The target was a SufE family protein from a Bacteroidia bacterium.

Target sequence: MQTIDEAQDGLIEEFGYLPDWLDRYQQLIDLARTLPAPPESLHRDENLIKGCQSRVWISCEEKGGALHFCVDSDAIITKGIAALLVKILDGHTPEEVAHANLYVIDRIGLKENLSPTRANGLLAMLDRIRECATSRLASHLKS

Starting minibinder sequence: SRRAAELRRLAERMRRVVDALSRDGIAEDDDYLVKVVAREHGIPALHREYERLRARGVEPGDAAMEAMDRVIRMAE

The two are predicted to dock like this:
């Protein structure tokens, strides 16, 4: 399994081969389409991300010491961003996810080329993912 | 012309993204796509035509592609 940094570096390389942001938008759309069908349980209100204008669901569970994420959204660009985050972070420990430095976000130009609504959605998704990781990490330390 | 042929190829790539965005019905996404394409490809007329069409009430996806058609015709 790739490290978080190796996964980020791979994505930076992939996006770097794309000639312009139009193709990078298409790549995000394509990433969204690679997501597995979400389980029915994902679309519960408790999985909705606060502070997103479009609907974004993220659930998190720990299996065998690793975090696994399910994501969905009713906005294709936001779903693509979620897919990118899952591709980097899924299967890593709570400690790894909680302390991840996601430099890919700046390197591929997401903040500069997303609308304010999509940029805020990205930040809200990151907050939710880190909260899941820190909550699981805190639980481990108490046991 | 060469420029018009280049713009037609760009329009084909743009249509695929616009079609995907338009299914969501979120105008802000189309607004930013047009702005970014106009900036990166040096086509300020694309953004101007898009805004004119939007001001007339044309739906975002339709406005994006009609604006591109107008720019192509200007280059022919």
């Amino acid at each position: 399994m790739q490290t978080i940094d190796e996964a980020q570096d791979g994505l930076i390389e992939e996006f770097g081969y794309l000639p312009d942001w139009l193709d990078r938008y298409q790549q995000l759309i394509d990433l969204a389409r690679t997501l597995p069908a979400p389980p029915e349980s994902l679309h519960r209100d408790e999985n909705l991300i606060k502070g997103c204008q479009s609907r974004v669901w993220i659930s998190c569970e720990e299996k065998g010491g690793a975090l696994h994420f399910c994501v969905d959204s009713d906005a294709i660009i936001t779903k693509g961003i979620a897919a990118l985050l899952v591709k980097i972070l899924d299967g890593h420990t709570p400690e790894e996810v909680a302390h991840a430095n996601l430099y890919v976000i700046d390197r591929i130009g997401l903040k500069e080329n997303l609308s304010p609504t999509r940029a805020n959605g990205l930040l809200a998704m990151l907050d939710r993912i880190r909260e899941c990781a820190t909550s699981r990490l805190a639980s481990h330390l108490k046991s | 012309s060469r420029r018009a042929a280049e713009l037609r190829r760009l329009a084909e790539r743009m249509r695929r993204v616009v079609d995907a965005l338009s299914r969501d019905g979120i105008a802000e996404d189309d607004d930013y796509l047009v702005k970014v394409v106009a900036r990166e490809h040096g086509i300020p007329a694309l953004h101007r035509e898009y805004e004119r069409l939007r001001a007339r009430g044309v739906e975002p996806g339709d406005a994006a592609m009609e604006a591109m058609d107008r720019v192509i015709r200007m280059a022919e």

All structures and binding outcomes described here were computed, and none was measured.

The first mutant, Tyr32Phe, gave a predicted gain over the starting design. In the binder's second helix, tyrosine had rested against the target's Leu114, Ser115 and Pro116, whereas phenylalanine lay along Asn113, Leu114 and Ser115. Removing the hydroxyl may have let the ring settle better on this stretch, although the binder's Val37 lost touch with target Leu22. The mutant became the best design so far.

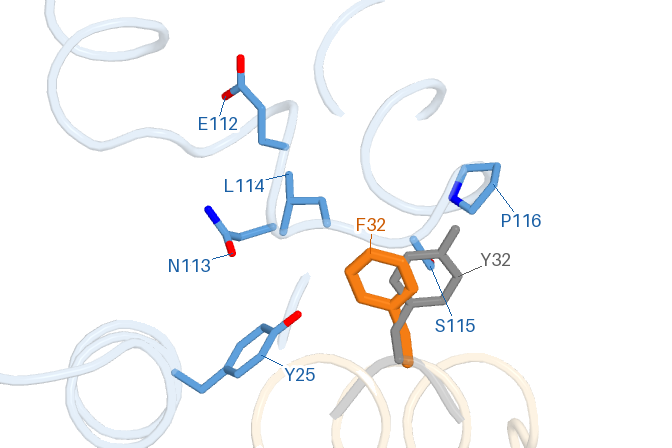
Tyr32Phe beside target residues Asn113 to Pro116, with the old side chain gray, the new one orange and the target's residues blue. Here and below, any dashes link polar atoms that lie close in one sampled model; the text follows the consensus of the predictions, so the two can differ.

Asp24Ala, in the first helix, ranked lower than the best design so far. The aspartate had nestled against the target's Ala75 and Ile76 and hydrogen-bonded to the Ile76 backbone. Alanine only grazed target Asp74 and Ile76, and its methyl group cannot accept a hydrogen bond, which probably explains the loss. Asp24 was retained.

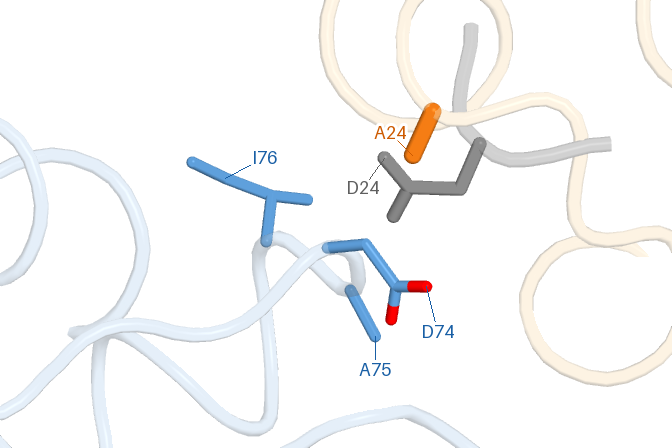
Asp24Ala near the target's Asp74, Ala75 and Ile76.

Leu10Phe made no appreciable difference to the score. The larger side chain turned a glancing contact between the first helix and target Leu22 into a firm one. Elsewhere, the binder's Leu33 reached that same leucine, its His41 leaned on target Asp20, and its Glu40 no longer sat close to the charge of Asp20. These favorable-looking changes brought no net benefit, and Leu10 stayed.

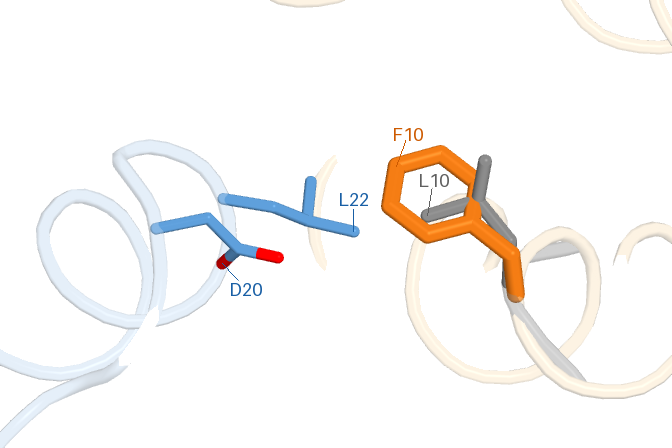
Leu10Phe with the target's Asp20 and Leu22.

With Phe32Ile came a predicted loss. Isoleucine still touched the target's Leu114 and Ser115 but no longer Asn113. The binder's Asp24 also lost its packing against target Ile76, and its Glu28 lost a hydrogen bond to Ser115. A short, branched side chain seemed to cover this surface less well than a flat ring, so phenylalanine was kept.

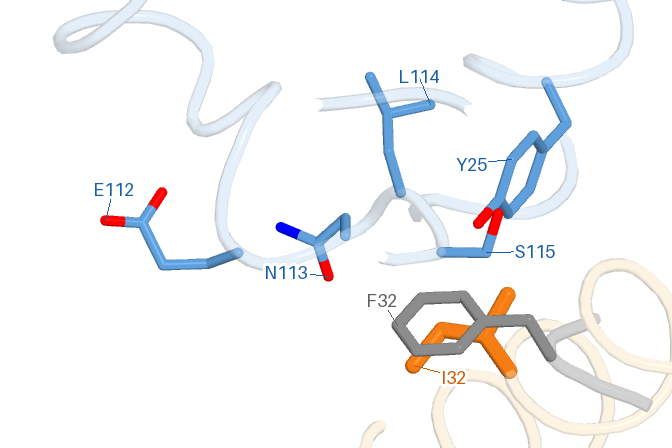
Phe32Ile alongside the target's Asn113, Leu114 and Ser115.

Glu40Leu ranked far lower and was discarded. This second-helix glutamate had lain against the target's Asp20 and Trp21 and hydrogen-bonded to the Trp21 backbone. Leucine kept only the packing against Trp21, and the bond from binder Glu28 to target Ser115 disappeared too. The backbone hydrogen bond was apparently worth more than relief from having two negative charges close together.

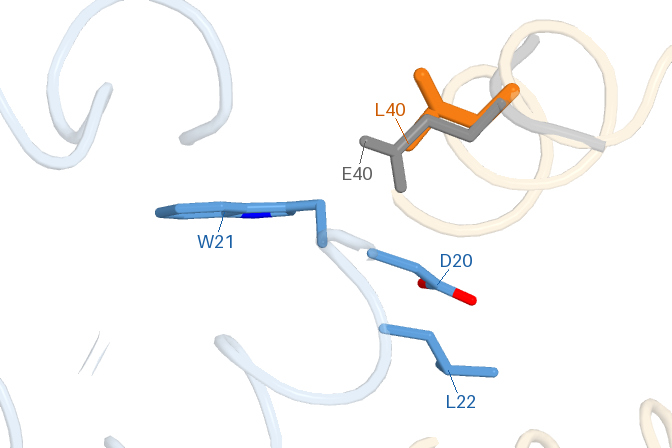
Glu40Leu next to the target's Asp20, Trp21 and Leu22.

Asp24Tyr was inferior by the score, so aspartate again remained. Tyrosine preserved the contact with the target's Ala75 and Ile76 but made no hydrogen bond to the Ile76 backbone. Since a small replacement and a large one had both lost that bond and both fallen behind, the bond was the likeliest source of aspartate's advantage.

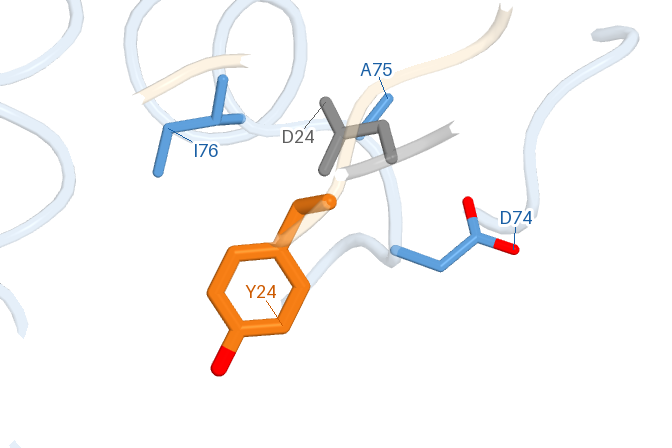
Asp24Tyr with the target's Asp74, Ala75 and Ile76.

Leu21Phe ranked about level with the best design so far. From the first helix, leucine had touched target Ile77, and the ring extended this contact to Tyr25 and Ile29. The binder's Leu10 also settled against target Leu22. The hydrophobic patch accommodated the extra bulk without rewarding it, and the edit was not adopted.

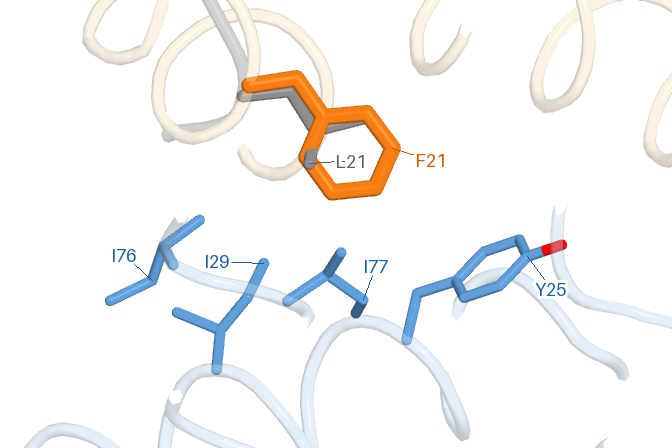
Leu21Phe among the target's Tyr25, Ile29, Ile76 and Ile77.

Met14Leu was neither a predicted gain nor a loss. Either side chain at this first-helix position rested on target Leu22, and the mutant restored the contact between that leucine and binder Val37. The two similarly sized hydrophobic residues appeared interchangeable, and methionine was left in place.

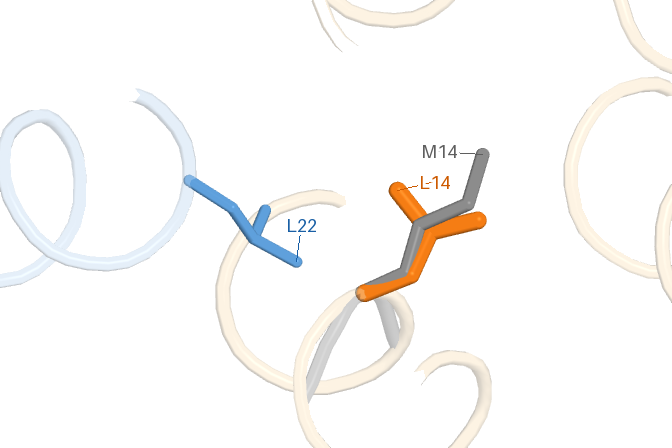
Met14Leu beside the target's Leu22.

Val36Ile ranked higher. In the best design so far, this second-helix valine had only brushed the target's Trp21, Tyr25 and Asn113. Isoleucine, larger by one carbon, sat firmly against Tyr25, and the binder's Leu33 gained contact with target Leu22. The added carbon plausibly filled a gap beside the aromatic ring. Carrying both Phe32 and Ile36, this mutant became the best design so far.

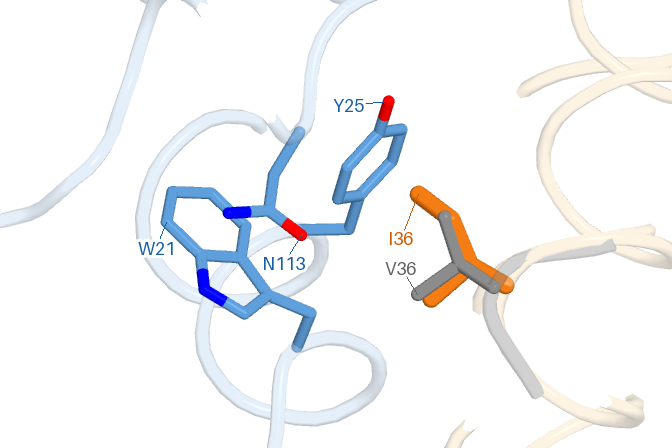
Val36Ile near the target's Trp21, Tyr25 and Asn113.

Ala20Thr left the ranking essentially unchanged. Threonine kept this first-helix position's contact with target Ile29 and added Ile76, while the binder's Val17 lost contact with target Gln26. The two changes may have offset each other, and alanine stayed.

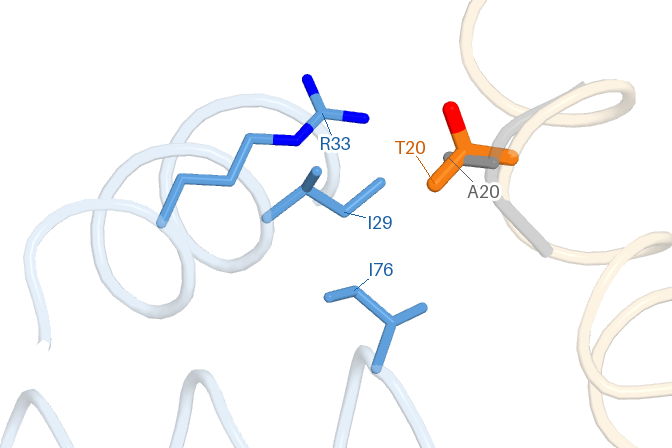
Ala20Thr with the target's Ile29, Arg33 and Ile76.

Val71Ile was on a par by the score and was not carried forward. The position lay in the binder's fourth helix, where neither side chain made lasting contact with the target, so a conservative swap had little to act on.

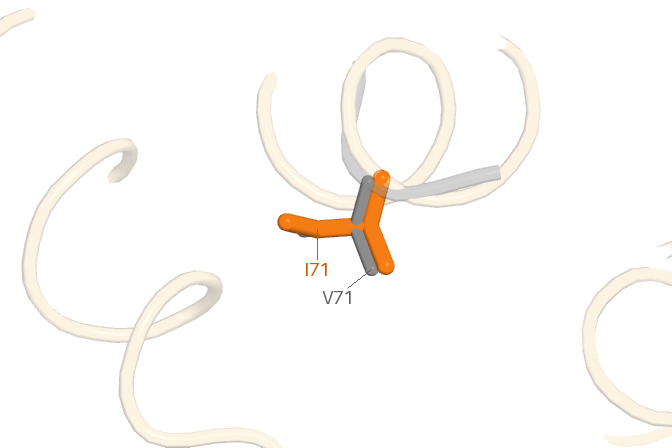
Val71Ile, with no target residue near enough to be drawn.

Phe32Leu brought a predicted loss. Leucine held on to the target's Asn113 and Leu114 but gave up Ser115. The binder's Val17 gained contact with target Tyr25, while its loop residue Ile26 parted from Ala75. Leucine and isoleucine had each missed one end of the stretch that phenylalanine spanned, suggesting that the ring's shape mattered beyond its hydrophobicity. Phe32 remained.

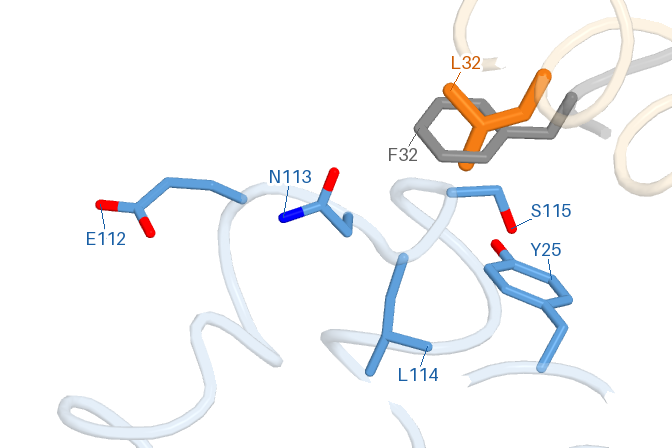
Phe32Leu alongside the target's Asn113, Leu114 and Ser115.

Lys35Arg ranked much the same as the best design so far. Although in the second helix, neither positively charged side chain engaged the target consistently. Binder Ile26 again came away from target Ala75, at no evident net cost. Lysine was kept.

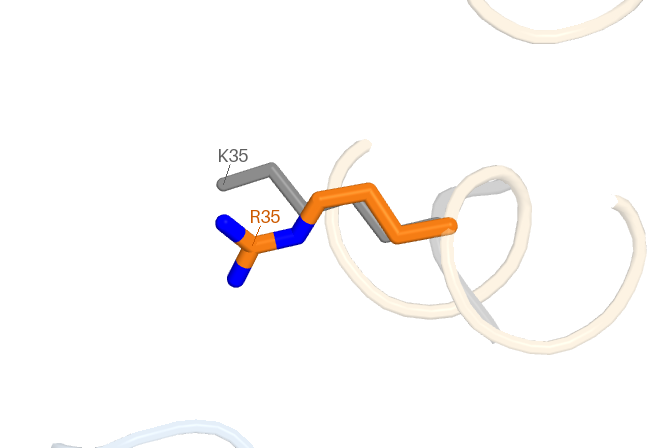
Lys35Arg, with no target residue within drawing range.

Arg23Gln produced no clear predicted change. The first-helix arginine had been close to the target's Arg33, a pairing of positive charges, and neutral glutamine removed it without forming a persistent contact of its own. Any repulsion was probably weak, as it can be between flexible side chains in water. The edit was set aside.

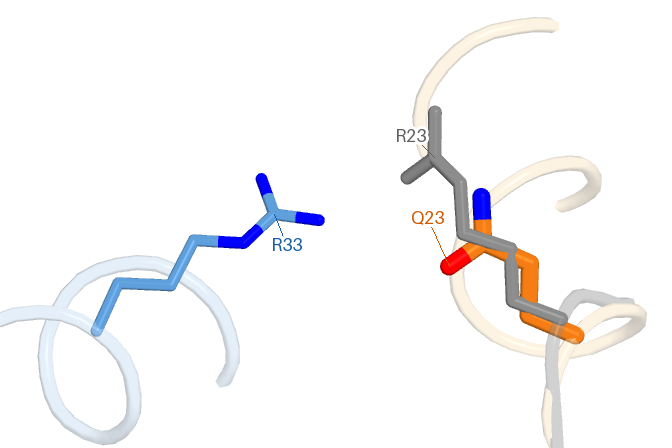
Arg23Gln near the target's Arg33.

Glu28Asp was inferior by the score. From the second helix, glutamate had lain against target Ser115 and hydrogen-bonded to Ser115 and Thr117, including the Thr117 backbone. Aspartate retained bonding to Thr117 but lost the backbone bond and the hold on Ser115. With the same charge on a shorter side chain, it probably lacked the reach, and a new contact between binder Ile26 and target Arg118 did not compensate. Glu28 stayed.

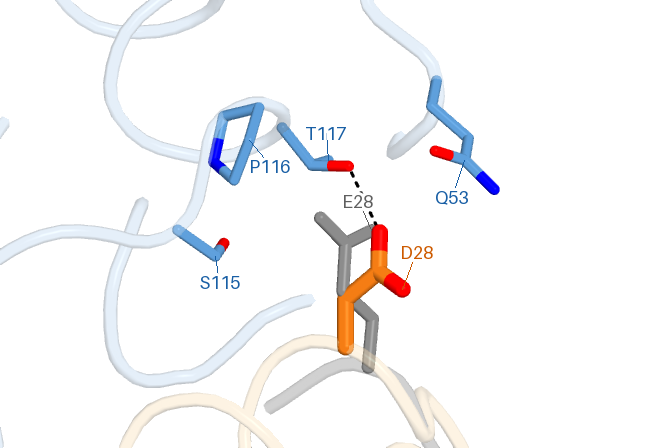
Glu28Asp with the target's Ser115, Pro116 and Thr117.

Glu40Tyr ranked lower and was dropped. The ring lay against the target's Pro19 and Asp20, abandoning both the packing with Trp21 and the hydrogen bond to its backbone. The binder's Val17 picked up target Tyr25 and Ile29, but this apparently could not replace the polar anchor.

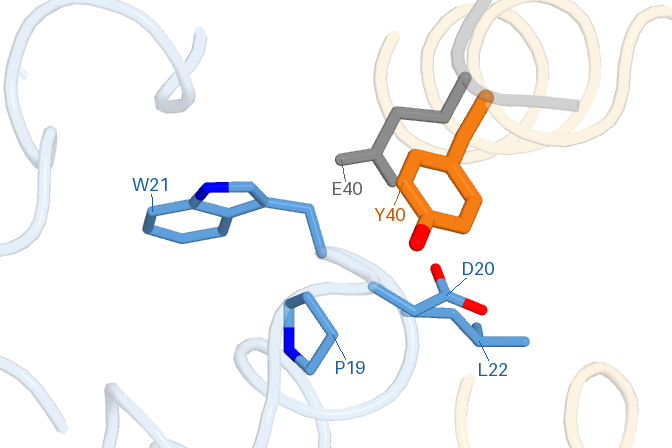
Glu40Tyr beside the target's Pro19, Asp20 and Trp21.

For Glu40His, the result was a predicted loss, and glutamate was retained. Histidine touched target Trp21 without bonding to its backbone. Binder Val17 gained contact with target Tyr25, while binder Arg39 lost its hydrogen bond to Asn113. Every replacement at position 40 had removed the charge clash with target Asp20 yet forfeited the backbone bond, which pointed to that bond as the more important. The contacts did not clearly explain why leucine fared so much worse than the others.

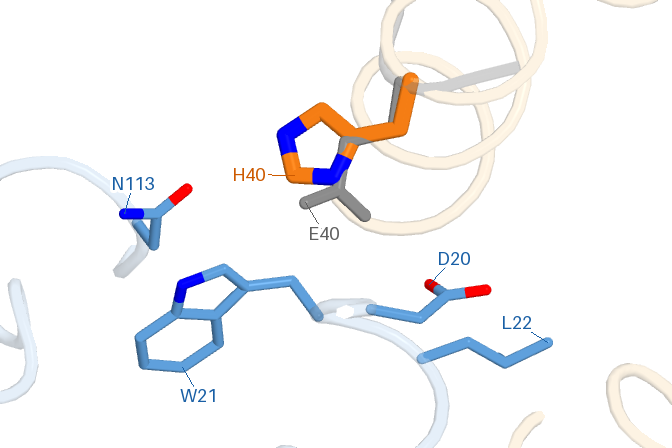
Glu40His with the target's Asp20, Trp21 and Asn113.

The best design overall was Tyr32Phe/Val36Ile, which ranked higher than the starting design and had a confidently predicted interface.

Final sequence: SRRAAELRRLAERMRRVVDALSRDGIAEDDDFLVKIVAREHGIPALHREYERLRARGVEPGDAAMEAMDRVIRMAE

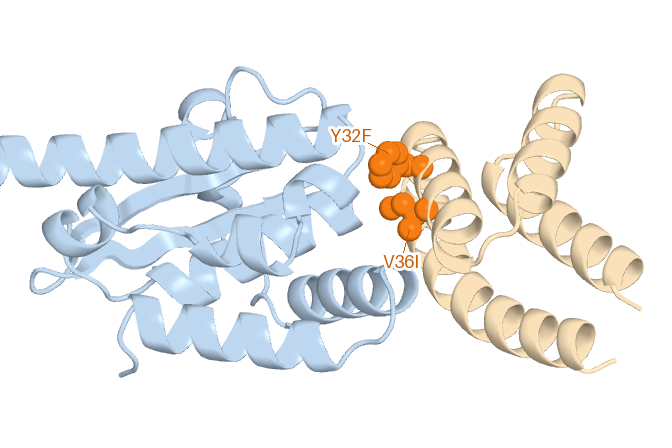
The whole final complex, with the target pale blue, the binder pale orange and the side chains that differ from the start as orange spheres.

The predictions favored a binder that held the target through its first two helices, combining well-placed acidic side chains with closely fitted hydrophobic ones. Binder Asp24 bonded to the target's Ile76 backbone, Glu40 to the Trp21 backbone, and Glu28 to Ser115 and Thr117, and every replacement tried at these positions ranked lower. At binder position 32, phenylalanine suited the target's Asn113 to Ser115 better than tyrosine, leucine or isoleucine. At position 36, isoleucine fitted against target Tyr25 better than valine.

Around these, the binder's Met14, Val17, Ala20, Leu21 and Leu33 covered the target's hydrophobic surface of Leu22, Tyr25, Ile29 and Ile77. Binder Arg13 formed salt bridges with target Asp20 and Asp23, as did Asp29 with Arg118, while binder Arg39 and His41 hydrogen-bonded to target Asn113 and Asp20, respectively. None of those polar positions was edited, so their worth remained untested.

The predictions argued against shortening Glu28, giving up the ring at position 32, or trading a backbone hydrogen bond for bulk or for relief from a nearby like charge. They showed no benefit from larger side chains at binder positions 10, 20 and 21, from neutralizing Arg23, or from conservative swaps at 14, 35 and 71. What they favored was keeping the acidic anchors intact and refining the hydrophobic fit along the second helix.